# Fitting a minibinder to 4-oxalocrotonate tautomerase

How do you grip a surface where small alanine methyl groups lie among long, charged side chains? Nonpolar groups must fit closely, while any polar group that loses its water needs a new partner. This is the problem posed by a largely helical site on 4-oxalocrotonate tautomerase from Alcaligenaceae.

Target sequence: MPFIHAQILAGHSTEQKQALLKNANKAVQESIGAPEASIRITLQEFQPHEVMVAGQEGKAFATIQVHLIEGRTEALKAALIAALSQAASESLGISQEEIRVMAIDVPKENMGVAGGISAKAAGR

Starting minibinder: HHHDEGDTPEDKARRERIARILIAMMLALRRMRFNLERSPDNSASTQRMIRIISAMIAVLVRMLQGL

The two are predicted to dock like this:
Amino acid sequence: MPFIHAQILAGHSTEQKQALLKNANKAVQESIGAPEASIRITLQEFQPHEVMVAGQEGKAFATIQVHLIEGRTEALKAALIAALSQAASESLGISQEEIRVMAIDVPKENMGVAGGISAKAAGR
Amino acid sequence: HHHDEGDTPEDKARRERIARILIAMMLALRRMRFNLERSPDNSASTQRMIRIISAMIAVLVRMLQGL
Repeated sequence: MPFIHAQILAGHSTEQKQALLKNANKAVQESIGAPEASIRITLQEFQPHEVMVAGQEGKAFATIQVHLIEGRTEALKAALIAALSQAASESLGISQEEIRVMAIDVPKENMGVAGGISAKAAGR
Repeated sequence: HHHDEGDTPEDKARRERIARILIAMMLALRRMRFNLERSPDNSASTQRMIRIISAMIAVLVRMLQGL
């Protein structure tokens, strides 16, 4: 059940934001093999006065957090990080130097799946 | 991940080099597909190339899973 949070500077077009969601969904599905039905992606925009990057107010950026059930290899998580960074760069037109991706393992007993049960209890 | 042979530092380093190569190939293929998908060319051959690239990406990821 990968949960993706993308945080970006406001001002991107609707088309760019839709591309980000579509391309991030594809990146997650392909890199870690998550079924599309299990993927949740949310997007949050920040006004320039709400952002500081490397001491600069209002700089273009993307921060992407992916929470996933523990157990994927380091190599596969590296592929996920690289694919999401590329997806964000291509969709938003910003340098990958301004993109940070965090893959965050969640213990099976701490990840809720459908129905309000843990992934561990569901045999996942 | 599961490994049947001894897991020496040299074995780990080789697996890491292979992973970096597979990831680089995957990223190149993803870029190619992205460019084709943005093109106004909606020909049958373009759509076939997109499907082939997608299949190649799937193979690369399965190889990554096996490391």

Every structure and binding effect here is computed, not measured.

The binder's first helix supplies most of the starting contacts, and its second helix reaches target E30, S31 and L76. Each trial edits the running best, beginning with this design.

## The contact face of the first helix

Trial 1. Where does F34W land relative to the running best?

Prediction: above it. Binder F34 rests against target E90. Tryptophan keeps that contact and also reaches target N23 and S91, so its larger ring probably helps by spanning two target helices. F34W is carried forward.

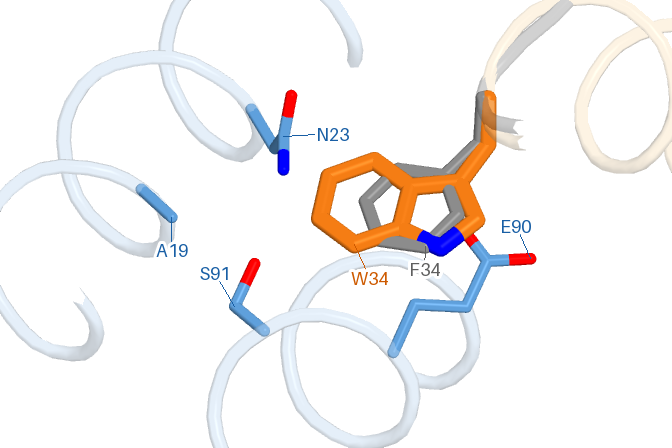
F34W beside target A19, N23, E90 and S91, with the old side chain gray, the new one orange and target residues blue. These views use one predicted model apiece and draw its polar contacts as dashes; the text goes by what most predictions agree on, which may be fewer bonds.

Trial 2. What would you expect from L27H?

Prediction: likely weaker binding. Binder L27 lies against target A82 and Q86, with a backbone hydrogen bond to Q86. Histidine keeps the Q86 interactions but loses A82, and binder M26 and R30 lose packing, although binder W34 and L64 gain some. A polar ring may suit this alanine surface poorly. Leucine stays.

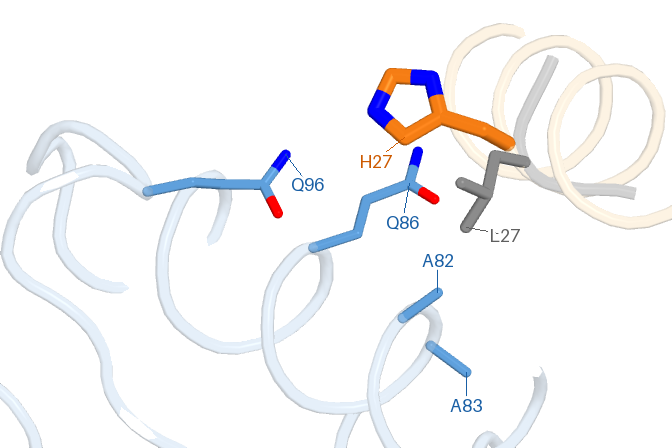
L27H with target A82, A83, Q86 and Q96.

Trial 3. Suppose you can afford only variants that improve binding. Does L27V qualify?

Prediction: it doesn't; binding is flat. The shorter valine also keeps target Q86 and loses A82. Binder M26 and R30 lose contacts, including R30's salt bridge to target E30, while binder L64 gains target A75 and L76. These shifts may offset each other. The edit is not kept.

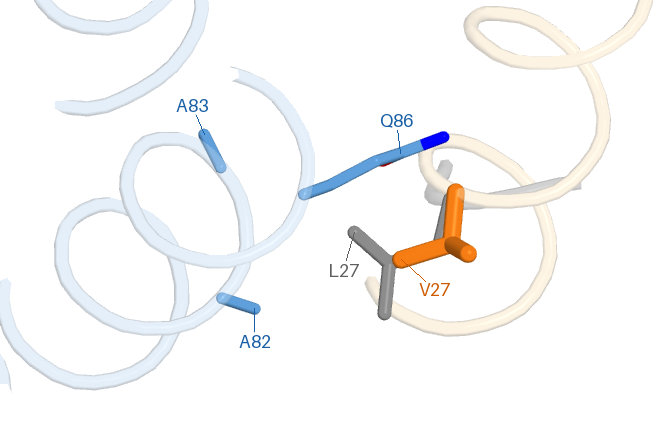
L27V with target A82, A83 and Q86.

Trial 4. Does I23W make the binder bind better?

Prediction: no, it binds far worse. Binder I23 covers target A78 and A79, whereas tryptophan meets A79 and A82. Despite new contacts elsewhere, binder M26 loses target A79, and binder R30 loses target A83 and its hydrogen bond to Q86. The bulky ring probably disturbs how the helix sits. Isoleucine stays.

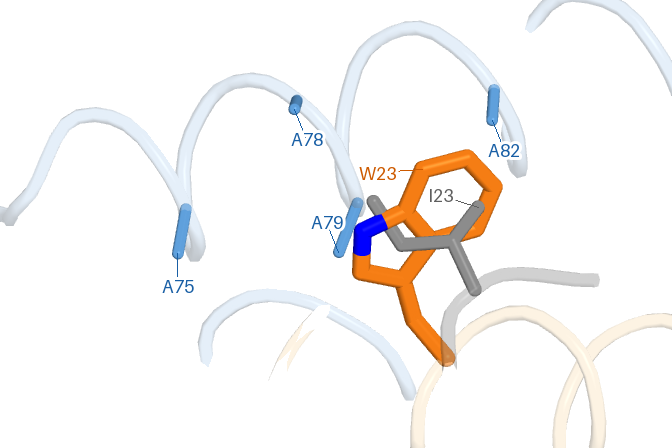
I23W with target A75, A78, A79 and A82.

Trial 5. Where does R30H fall against the running best?

Prediction: far below it. Binder R30 lies across target A27 and A83, forms a salt bridge with target E30 and hydrogen-bonds to target Q86. Histidine only grazes E30, A83 and Q86. Shorter and mostly neutral, it seems unable to replace arginine's combination of reach and polar bonding. Arginine stays.

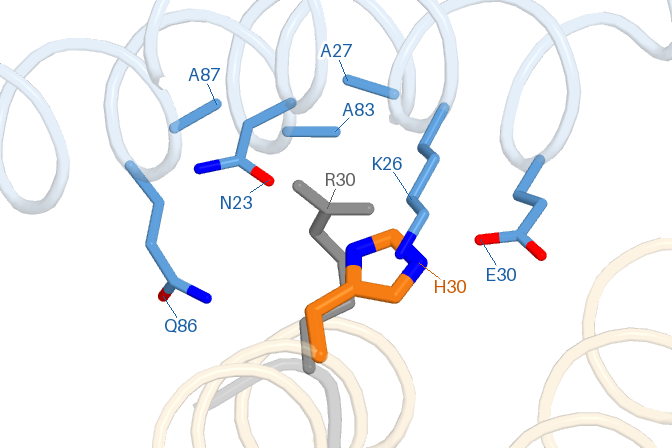
R30H among target residues including A27, E30, A83 and Q86.

## The interface and its surroundings

Trial 6. What should happen with T46P?

Prediction: roughly unchanged binding. Binder position 46, in the second helix, has no lasting target contact with either side chain. Proline can disrupt helices, but no penalty is apparent here. The running best stands.

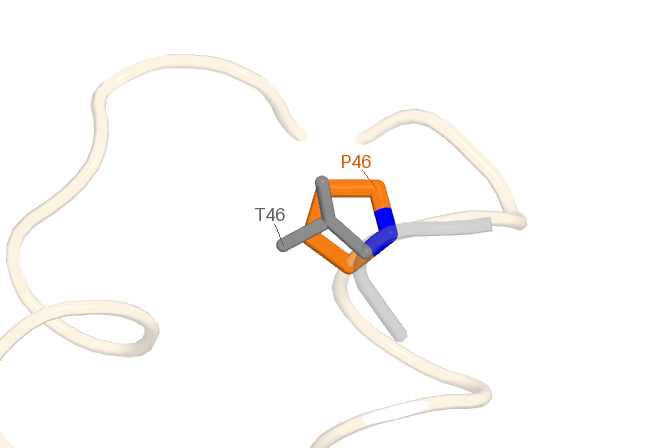
T46P, with no target residue close enough to draw.

Trial 7. Does R33N earn a place in a budget reserved for improvements?

Prediction: it does; binding goes up. Binder R33, in the first helix, forms a salt bridge with target E30 but also presses against the positively charged target K26. Asparagine makes no steady target contact. Meanwhile, binder M26, R30 and W34 gain packing against target A83, E30 and A19, respectively. Relief of repulsion, together with that packing, plausibly outweighs the lost bridge. R33N joins F34W in the running best.

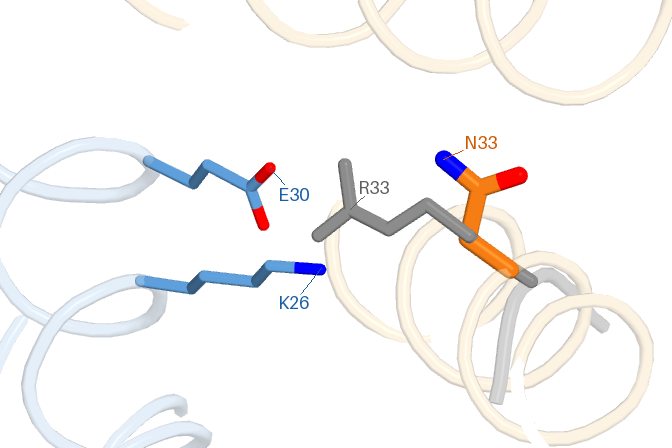
R33N with target K26 and E30.

Trial 8. Does R30A strengthen binding?

Prediction: no, binding is far worse. Binder R30 now hydrogen-bonds to target N23 and Q86, lies against target A27 and E30, and pairs with E30's charge. The alanine variant cannot be placed reliably on the target, so its contacts are unknown, but a methyl group could hardly replace that network. Arginine stays.

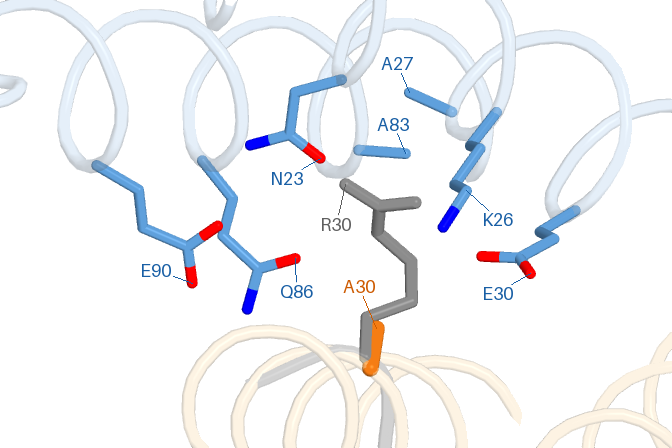
R30A laid onto the earlier design's pose, near target N23, A27, E30 and Q86.

Trial 9. Where does T8S land relative to the running best?

Prediction: on par. The edit removes a methyl group from a binder loop, where neither residue holds a contact with the target. It is not kept.

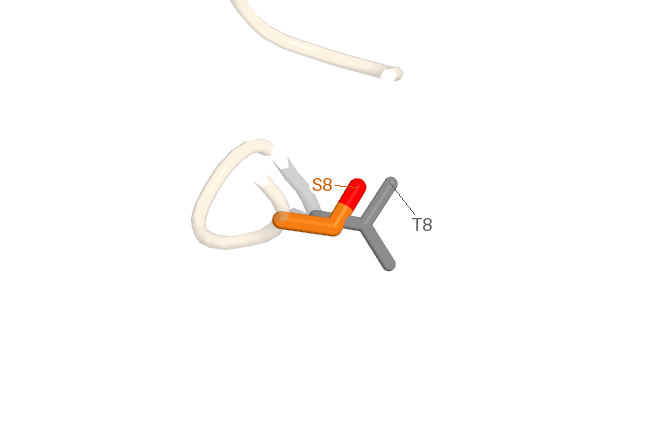
T8S, with no target residue near enough to show.

Trial 10. What would you expect from L27V now that the binder carries R33N?

Prediction: likely much weaker binding. Valine again retains target Q86 and loses A82. This time binder M26 loses target A83, and binder R30 loses its hydrogen bond to target N23 and its packing against target E30. The same edit is neutral in trial 3, which suggests that the arrangement accompanying R33N depends more on leucine's reach. An edit's effect can change with its background. Leucine stays.

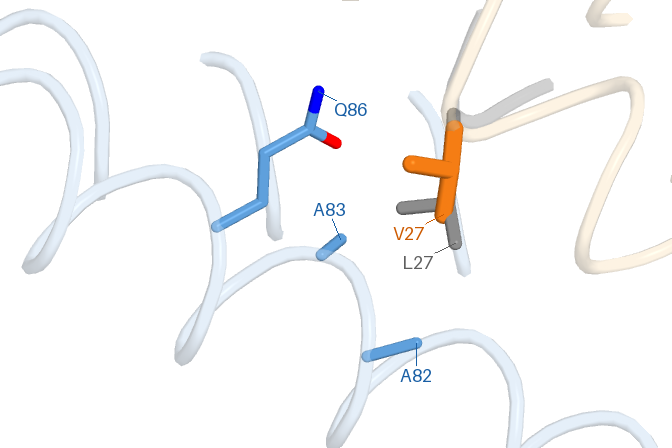
L27V beside target A82, A83 and Q86.

Trial 11. If only stronger binders are worth making, does A19F qualify?

Prediction: it doesn't; binding drops sharply. Binder A19, in the first helix, just brushes target A75, and phenylalanine makes fuller contact. Elsewhere, binder M26 trades target A83 for S31, binder W34 loses target S91, and binder V61 loses target E30. The local gain may come at the expense of the overall fit. Alanine stays.

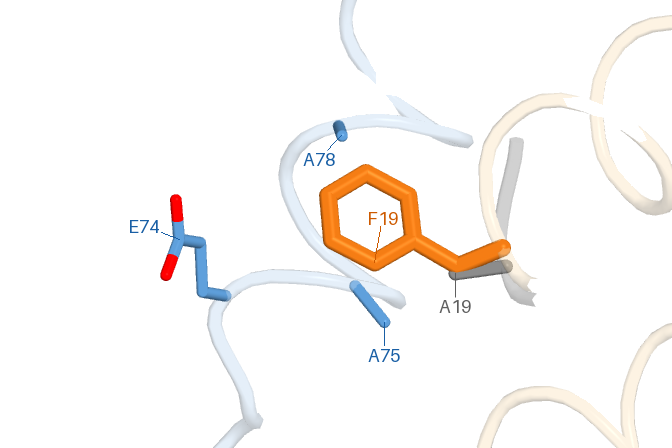
A19F with target E74, A75 and A78.

Trial 12. Does R31E improve binding?

Prediction: no, it stays about the same. Binder R31, in the first helix, rests against target E90 and forms a salt bridge with it. Glutamate only skims target Q86 and E90. The contacts do not explain why reversing the charge costs so little, though salt bridges open to water often contribute little. The edit is not kept.

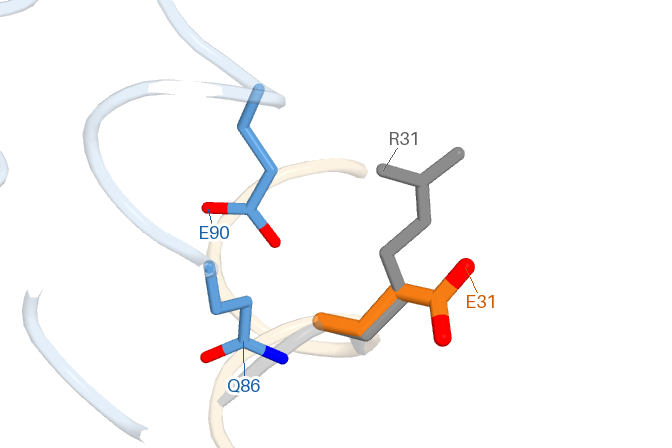
R31E with target Q86 and E90.

Trial 13. How does D4G compare with the running best?

Prediction: on par. Glycine removes a negative charge and allows more flexibility, but this binder loop position has no steady target contact before or after. Aspartate stays.

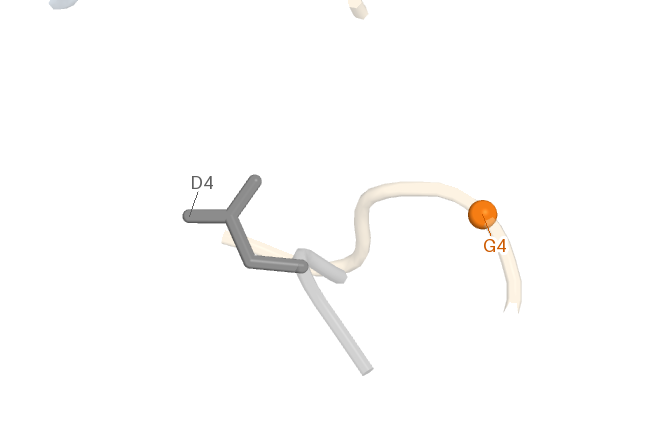
D4G with the old binder laid onto the new pose and no target residue close enough to draw.

## The middle of the contact face

Trial 14. What would you expect if M26I were applied?

Prediction: roughly unchanged binding. Binder M26 covers target A79 and A83, while isoleucine gives up both and only grazes target E30. Binder L27 picks up target A83 and binder L64 gains target L76, which may compensate. Methionine stays.

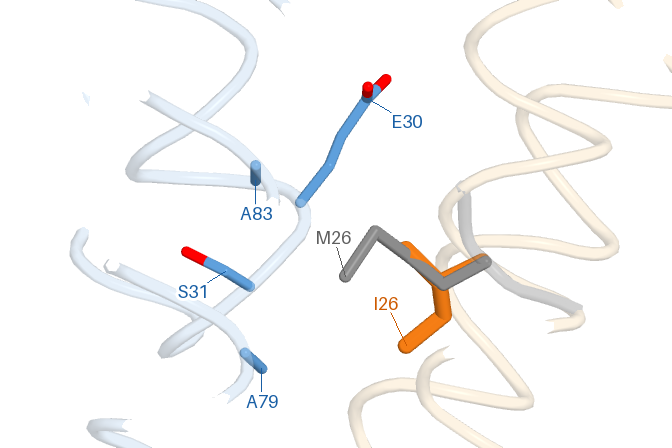
M26I with target E30, S31, A79 and A83.

Trial 15. Would L27R qualify as an improvement worth paying for?

Prediction: it wouldn't; binding falls steeply. Binder L27 sits against target A82 and Q86, but the arginine variant has no dependable bound arrangement to compare. A long, charged side chain may be hard to accommodate over alanine. Leucine stays.

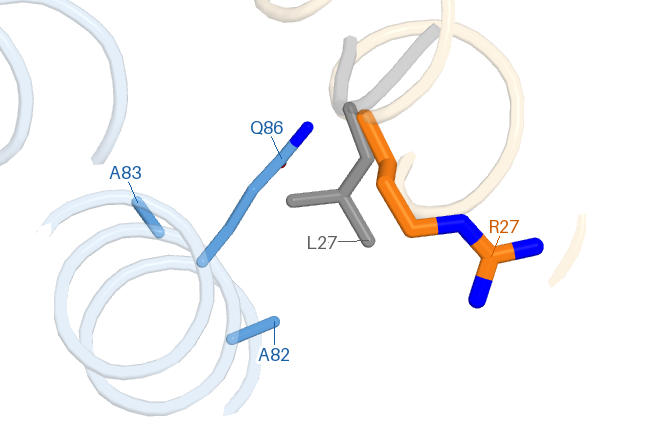
L27R with target A82, A83 and Q86.

Trial 16. Does R30F give a tighter binder?

Prediction: no, a far weaker one. Phenylalanine contacts target A27, E30 and A83 but cannot make arginine's salt bridge to E30 or its hydrogen bonds to target N23 and Q86. Other contacts are both gained and lost. Taken with histidine and alanine, this suggests that filling the space is insufficient without arginine's polar tip. Arginine stays.

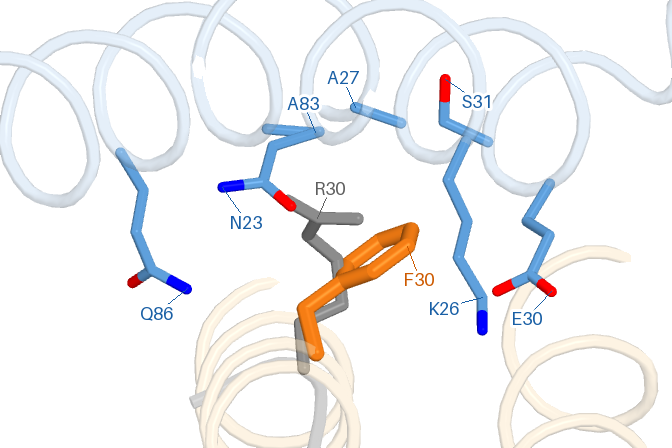
R30F among target residues including N23, A27, E30, A83 and Q86.

## The edge near target T73 and L76

Trial 17. Where does H1N land against the running best?

Prediction: on par. The binder's first residue only brushes target T73, and asparagine has no lasting contact, so there is probably little to lose. The edit is not kept.

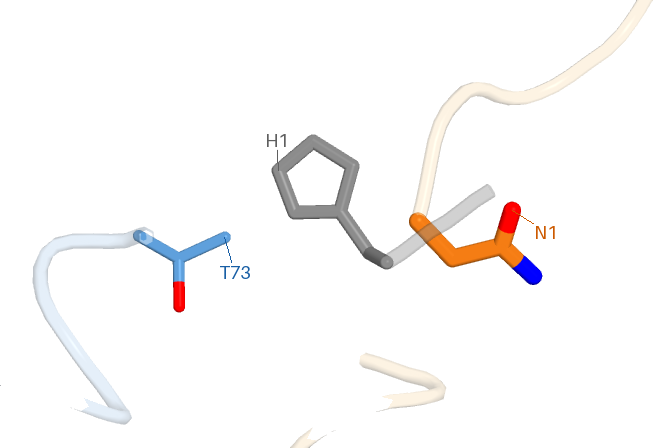
H1N with target T73.

Trial 18. What would you expect from L64Q?

Prediction: likely weaker binding. Binder L64, in the second helix, lightly touches target S31, L76 and A79. Glutamine settles against target A75 and L76, and binder E16 is no longer close to the like charge of target E74, but binder V61 loses target S31. Placing an amide in nonpolar surroundings may cost more than the closer contact returns. Leucine stays.

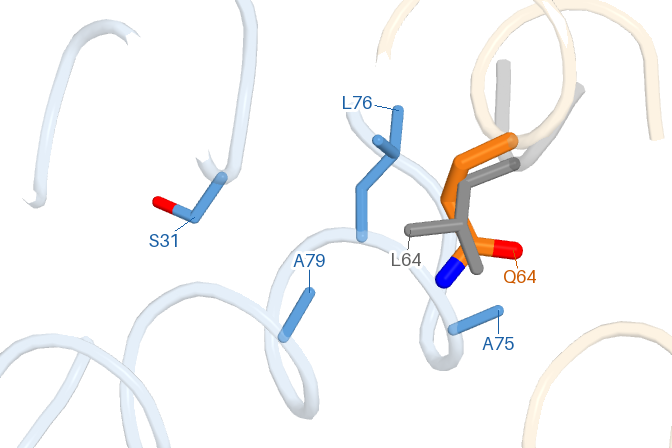
L64Q with target S31, A75, L76 and A79.

## The whole interface

The best design overall is F34W/R33N, predicted to bind far better than the start and modelled with a confident interface.

Final sequence: HHHDEGDTPEDKARRERIARILIAMMLALRRMNWNLERSPDNSASTQRMIRIISAMIAVLVRMLQGL

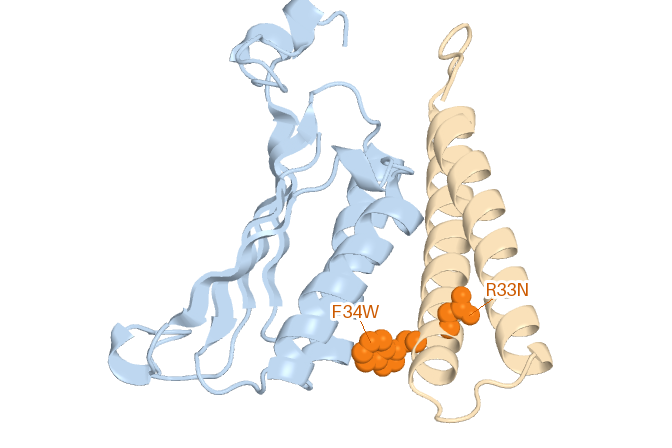
The final complex, with the target pale blue, the binder pale orange and side chains that differ from the start as orange spheres.

What, then, does this target want? The predictions favor arginine at binder position 30, where it combines packing, a salt bridge to target E30 and hydrogen bonds to target N23 and Q86. They favor medium-sized aliphatic side chains over the alanines, with binder I23 on target A78 and A79 and binder L27 on target A82 and Q86. A broad aromatic ring suits binder position 34, where tryptophan reaches target A19, N23, E90 and S91. At binder position 33, neutral asparagine is preferred to a positive charge beside target K26.

In the model, binder E37 pairs with target K26, and binder I57, V61 and Q65 add support from the second helix, though these positions are untested. Binder positions 26 and 31 tolerate the edits tried, and edits away from the interface bring no gain.

The predictions argue against replacing binder R30, putting a shorter, polar or charged residue in place of binder L27, adding bulky rings at binder positions 19 or 23, and introducing an amide at binder position 64. They favor added contact where the rest of the interface can keep its fit.